The surface we are looking at is mostly helical, with a few strands and loops alongside. Small alanines and glycines lie there among methionines, aromatic rings and several charged side chains. It belongs to an Actinomycetes protein, the Activator of Hsp90 ATPase homologue 1/2-like C-terminal domain-containing protein, and a 73-residue minibinder was modelled against it.

Here is the target sequence: MSHHPKESTVPVTSIDKNVDDHSIVVTSDFPAPVERIWQLWSDPRQLEQWWGPPTYPATVSDFDFVPGGRVGYFMTSPEGEKYGGLWTLDSIEAPHRLTFQDAFADDSGNPAEGMPVGTCVVELTERDGGTRMVTTTTYGSAEDLAKVVGMGMEEGLTGAIGQIDDILAAEAA

And here is the starting binder: MTEEARAFAKEIAQEFLPPPYQAYMMSLPDERIISYFENFDFDLFEDVEFSPEERKYYDEQRRLFDEFRALLR

Computed backbone of the complex, before any changes:
Amino acid sequence: MSHHPKESTVPVTSIDKNVDDHSIVVTSDFPAPVERIWQLWSDPRQLEQWWGPPTYPATVSDFDFVPGGRVGYFMTSPEGEKYGGLWTLDSIEAPHRLTFQDAFADDSGNPAEGMPVGTCVVELTERDGGTRMVTTTTYGSAEDLAKVVGMGMEEGLTGAIGQIDDILAAEAA
Amino acid sequence: MTEEARAFAKEIAQEFLPPPYQAYMMSLPDERIISYFENFDFDLFEDVEFSPEERKYYDEQRRLFDEFRALLR
């Protein structure tokens, strides 16, 4: 089945970049209730199923899911090399809204120096018996936005979000 | 796409993408790989004030994307 908007993939319906705000807004629609989509973010064993590409599986190593808490994760290569990331949680308004800072992590699990840090707002709303998810990531500068775009962030995020449909489809079977 | 174009896409990905994204990009159907390179938003970069090193980096990225697109013609 083919989806024809060039800037989006199923379940992603739109991607909007704004240089003035240093932001990327990704909108996605899912045929599942808000509470179910919330579990994909709020349960570390479910987050692992989609937050990294299948070629480099994600492992969530730390999951302090409270305001001010940290979520540590890494993607593992077939050779065993680890590429880490870190969320620092700001606010949690279950099951509708989550805000965190998303950073590349160094070997010690701390934010990698010189790498962009994004402030991500996840918003889940009911829509036509399913869920609309809007993720807004804002960077500290246009330079940081350009850097993550140049590193393939759009493709990585839309690919990750696309895996959510596979999870939901497997449950319906 | 040809084997030559696919090999060049892989070289570009190795230079500019983190390893997890390199593998992901190259796992996609040819149409998706081509779309990435054809539709990459270099216009986003025109209003950004880069350091000389950053500008050189992104100018090289644009040049290689243009070269890849030329292989598709």

Every structure and binding effect I describe was predicted by computer, not measured at the bench. Mutations were always in the binder, and each mutant was built on and compared with the best design so far, the incumbent.

## Y36E and L44V

We begin with a pair. The binder's Y36, in helix 3, lay against the target's E155, while its loop residue L44 touched the target's K17 and V19. Now, when it came to Y36E with L44V, predicted binding got far worse. The complex could not be modelled reliably, so there were no new contacts to inspect. Repulsion between the new glutamate and E155 was plausible, but either mutation could have been responsible.

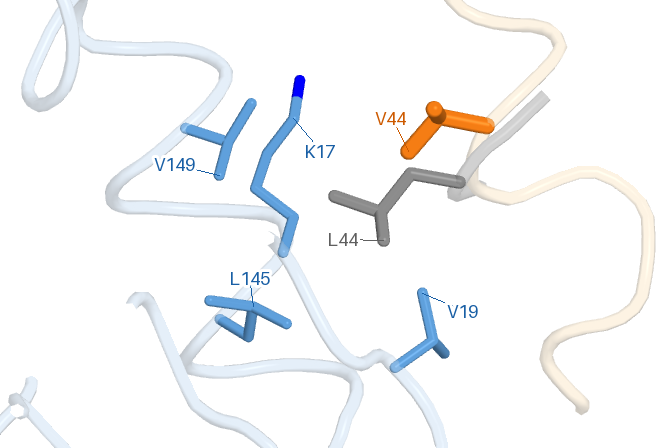
L44V beside the target's K17 and V19, with the old side chain gray, the new one orange and target residues blue. Throughout, dashed lines are the polar contacts of just the one model drawn; the description keeps to bonds found in a majority of the models.

## P20K

The binder's P20, in helix 2, nestled among the target's P53, Y56, M75 and Y83. The binder with P20K was expected to bind far less avidly than the incumbent. Again, its placement was uncertain. A long, charged lysine probably suited this largely nonpolar patch poorly.

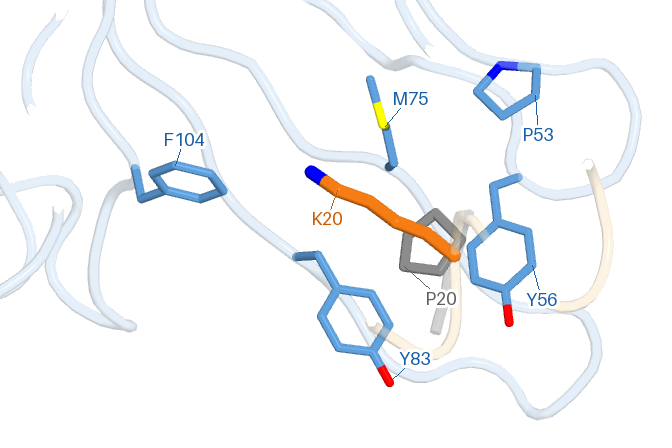
P20K with the target's P53, Y56, M75 and Y83.

## Y58W

Over in helix 4, the binder's Y58 only grazed the target's A146. In the Y58W mutant, the modelled association was far stronger, and this became the incumbent. Tryptophan settled against A146, its larger ring presumably filling space that tyrosine had left open. Elsewhere, the binder's S51 gained hydrogen bonds to the target's E143 as V48 let go of it, and the binder's E54 formed a salt bridge with the target's K147.

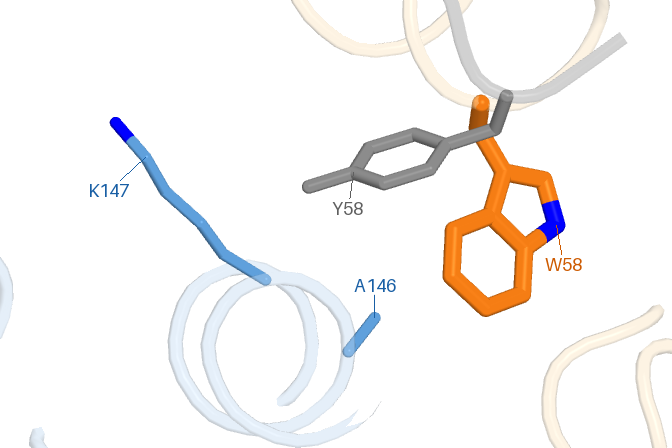
Y58W beside the target's A146 and K147.

## P20F and L44M

The binder's P20 now touched the target's Y56, M75 and Y83, and L44 still met the target's K17 and V19. When it came to P20F with L44M, computed binding got much worse. Both replacements kept those partners, and phenylalanine added the target's P53. Despite some gains elsewhere, the binder's Y24 lost the target's G159, and S51 lost its hydrogen bonds to E143. Perhaps the bulky ring shifted the binder, though methionine's share was not isolated.

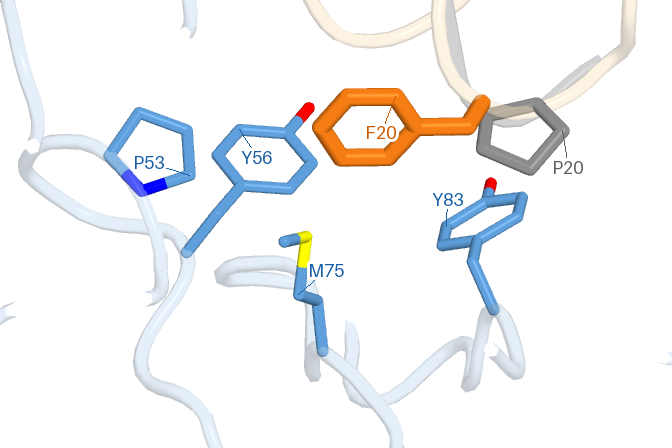
P20F among the target's P53, Y56, M75 and Y83, with the old binder laid onto the new pose.

## F40H and E54R

The binder's loop residue F40 covered the target's V149 and G150. Its E54, in helix 4, paired with the target's K147 but also lay against the like-charged E143. With F40H and E54R, the binder was predicted to hold on less avidly than the incumbent. Arginine made salt bridges to the target's E143 and D144, while histidine kept only V149. Lost nonpolar packing may have outweighed the new charge pairs, but arginine could also have carried a cost.

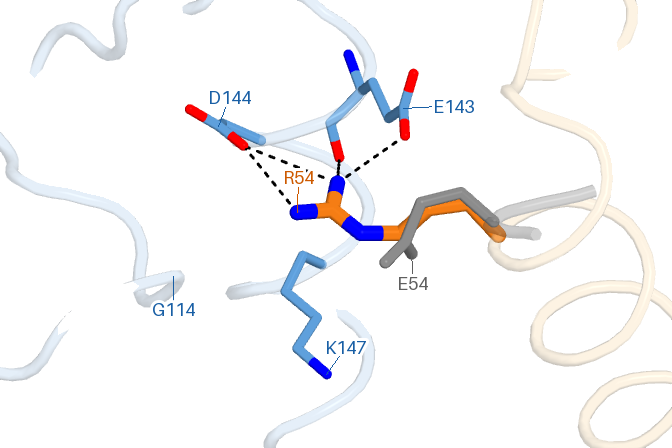
E54R near the target's E143, D144 and K147.

## Y24M

Back in helix 2, the binder's Y24 rested on the target's P53 and G159. In the Y24M mutant, the predicted grip was far weaker than the incumbent's. Yet methionine kept both partners and added the target's P54 and G156, so the local contacts did not explain the drop. A flat, rigid ring may have fitted better, and a hydrogen bond lost between the binder's S51 and the target's E143 may have mattered.

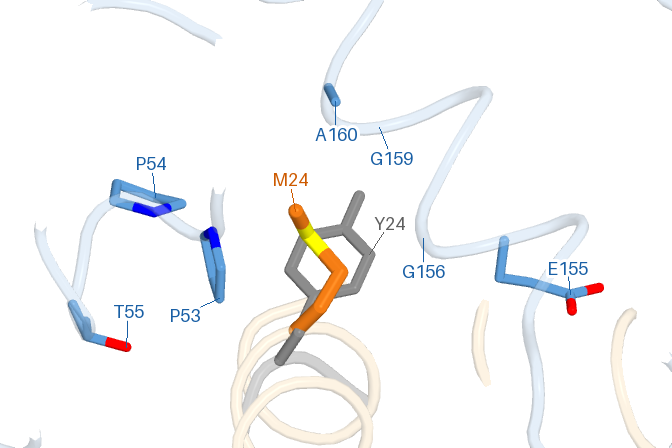
Y24M with the target's P53, P54, G156 and G159.

## F50L

The binder's F50 reached from a loop to the target's E143 and A146. When it came to F50L, modelled binding fell sharply. Leucine touched only E143. The binder's F45 also lost the target's V149, and the salt bridge to the target's K147 disappeared. Apparently, being hydrophobic was not enough without the ring's reach.

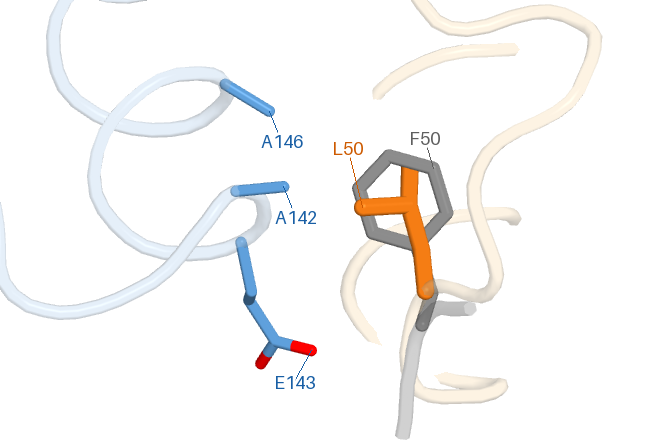
F50L beside the target's A142, E143 and A146.

## E54M

Recall that the binder's E54 sat by both an opposite and a like charge, the target's K147 and E143. The binder with E54M was expected to bind more avidly, and it became the incumbent. Methionine lay against the target's E143, A146 and K147. Relieving repulsion and adding nonpolar contact probably more than repaid the lost salt bridge. Remember, even charged residues have carbon stems to lean on.

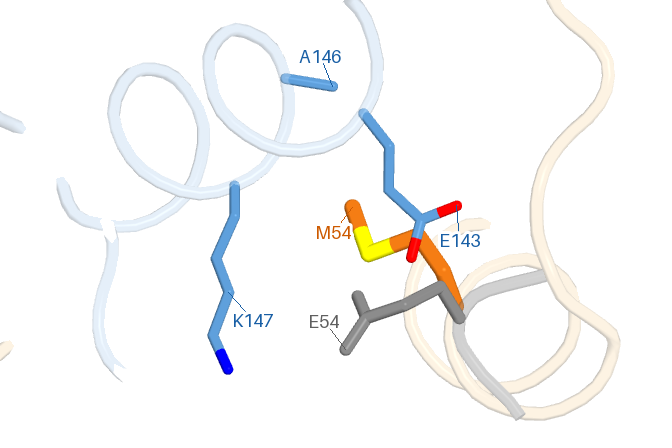
E54M with the target's E143, A146 and K147.

## F16L

In helix 1, the binder's F16 just brushed the target's G150 and M151. In the F16L mutant, computed binding was weaker than the incumbent's. Leucine made equally faint contact, while the binder's Q61 no longer pressed against G150. The interface offered little explanation, though phenylalanine might have supported the binder's own fold.

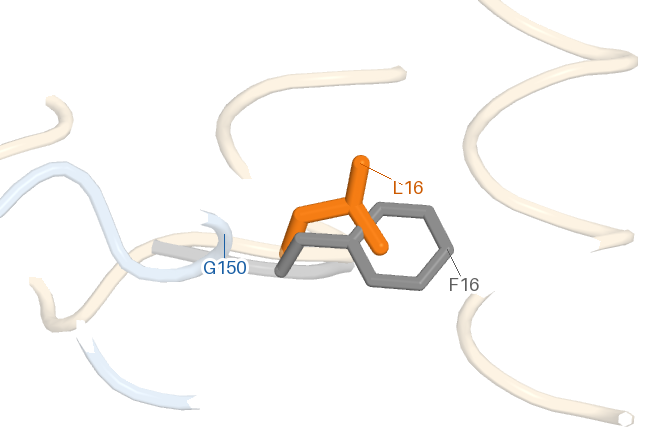
F16L near the target's G150.

## Y36K

The binder's Y36 still leaned on the target's E155. Now, when it came to Y36K, predicted binding got worse. Lysine kept that contact and added a salt bridge, but the binder's M25 lost touch with E155. A charge pair competing with water may have been worth less than the packing tyrosine supported.

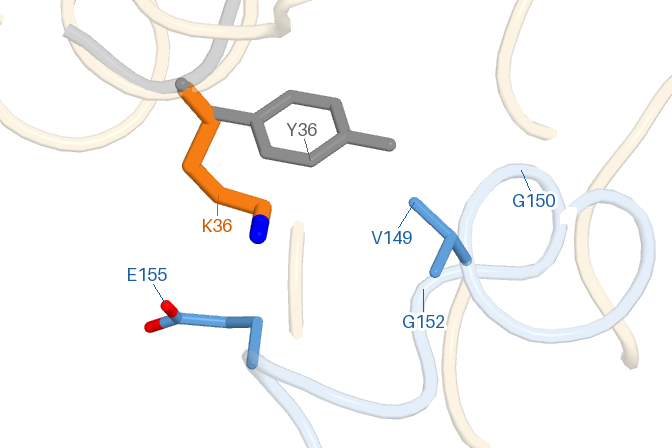
Y36K with the target's V149, G150, G152 and E155.

## F16M and L44P

Here the binder's F16 skimmed the target's G150 and M151, and L44 sat against the target's K17 and V19. With F16M and L44P, the binder was expected to bind much less avidly than the incumbent. Methionine stayed at the margin, while proline lost K17 and scarcely reached V19. Proline may also have distorted the loop, although losing phenylalanine could have contributed, as F16L suggested.

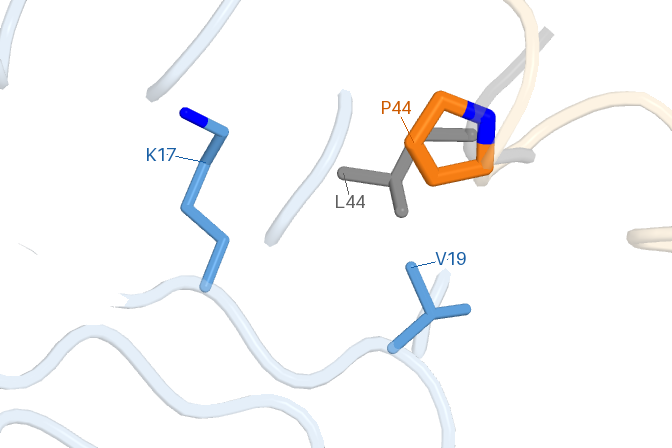
L44P beside the target's K17 and V19.

## P18Y and Y21N

The binder's loop residue P18 touched the target's F104 and M151, and its Y21, in helix 2, covered the target's G152 and G156. In the mutant with P18Y and Y21N, predicted binding was stronger, making this the incumbent. The new tyrosine added the target's M75 and Y83, plus a hydrogen bond between its own backbone and that of M151. Asparagine hydrogen-bonded to the backbones of M151 and G152. Together these gains probably outweighed losses such as the contact between the binder's Y24 and the target's P53, but neither mutation could be credited alone.

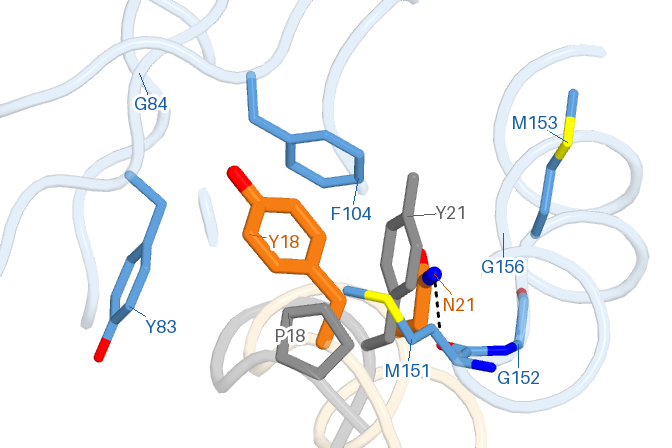
P18Y and Y21N with the target's Y83, F104, M151 and G152.

## L17A and N21D

The binder's loop residue L17 lay on the target's M151, and N21 bonded to the backbone there and at G152. When it came to L17A with N21D, computed binding got worse. Alanine hardly reached M151, and aspartate touched the target's G152 and G156 without the hydrogen bonds. Unlike asparagine, a charged aspartate side chain cannot donate such bonds. Either loss could have explained the result.

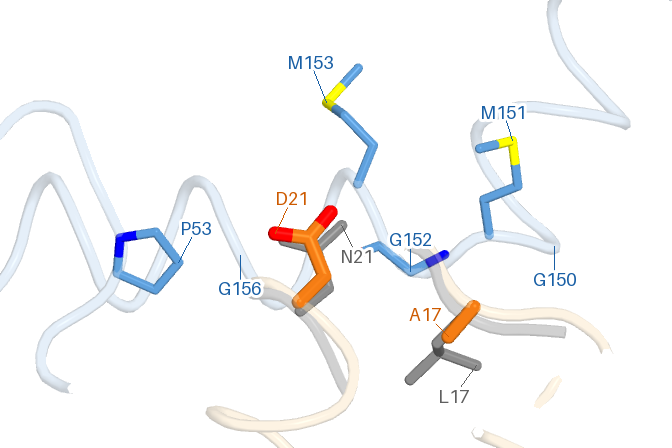
L17A and N21D near the target's M151, G152 and G156.

## L44E

The binder's L44, still against the target's K17 and V19, now changed on its own. With L44E, the binder was predicted to bind about as avidly as the incumbent, which stayed in place. Glutamate kept both contacts and formed a salt bridge with K17, perhaps just offsetting the loss of a greasy side chain.

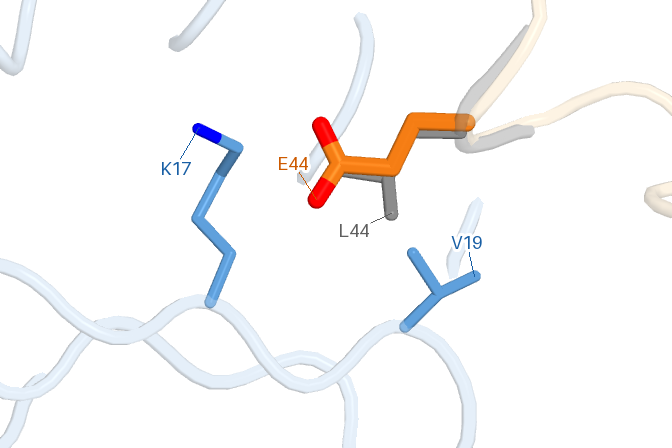
L44E beside the target's K17 and V19.

## F45W

Next door in the loop, the binder's F45 touched the target's V19, L145 and A146. In the F45W mutant, modelled binding was about as strong as the incumbent's, so phenylalanine stayed. Tryptophan additionally reached the target's K17, A142 and V149 and hydrogen-bonded to the A142 backbone. The contacts did not reveal why this brought no benefit.

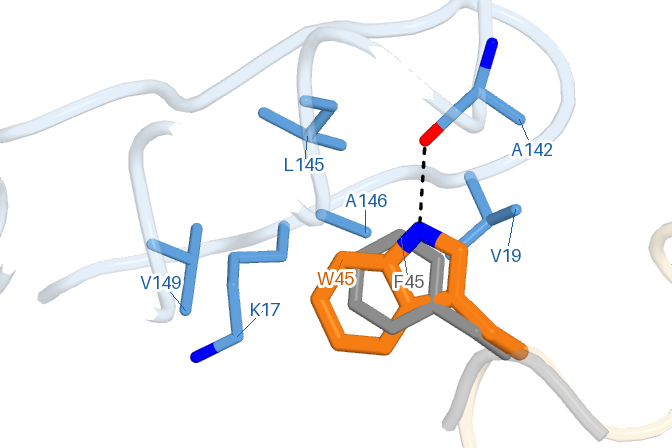
F45W among the target's K17, V19, A142, L145, A146 and V149.

## What this target wants

The best design carried P18Y, Y21N, E54M and Y58W, and was predicted to bind far better than the start.

Here is its sequence: MTEEARAFAKEIAQEFLYPPNQAYMMSLPDERIISYFENFDFDLFEDVEFSPEMRKYWDEQRRLFDEFRALLR

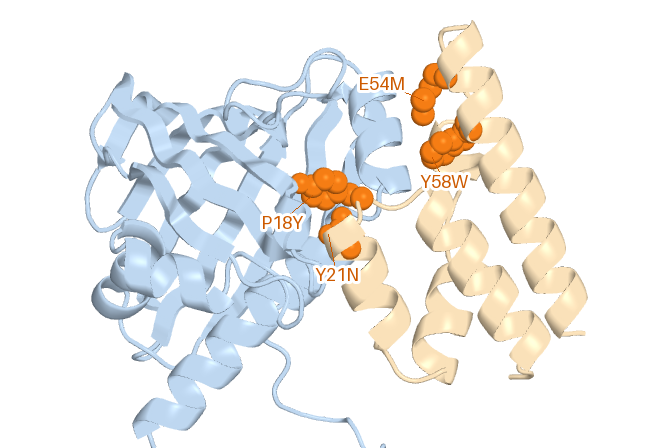
The whole final complex, with the target pale blue, the binder pale orange and side chains that differ from the start as orange spheres.

So what should you take away? Along the target's helix bearing E143, A146 and K147, the predictions favored large nonpolar side chains: the binder's F50, M54 and W58. At the patch around the target's Y56, M75 and Y83, they favored the binder's compact P20. Around the target's M151 and G152, they preferred the binder's Y18 and N21 together, combining aromatic packing with hydrogen bonds to the backbone. They also favored keeping rings at binder positions 16, 24 and 36 and, less certainly, keeping L17 and F40. Binder position 44 accepted leucine or glutamate, and 45 phenylalanine or tryptophan.

The predictions argued against lysine, and possibly other bulky residues, at binder position 20, and against shrinking F50. Above all, a new salt bridge or a wider set of contacts did not by itself mean better predicted binding.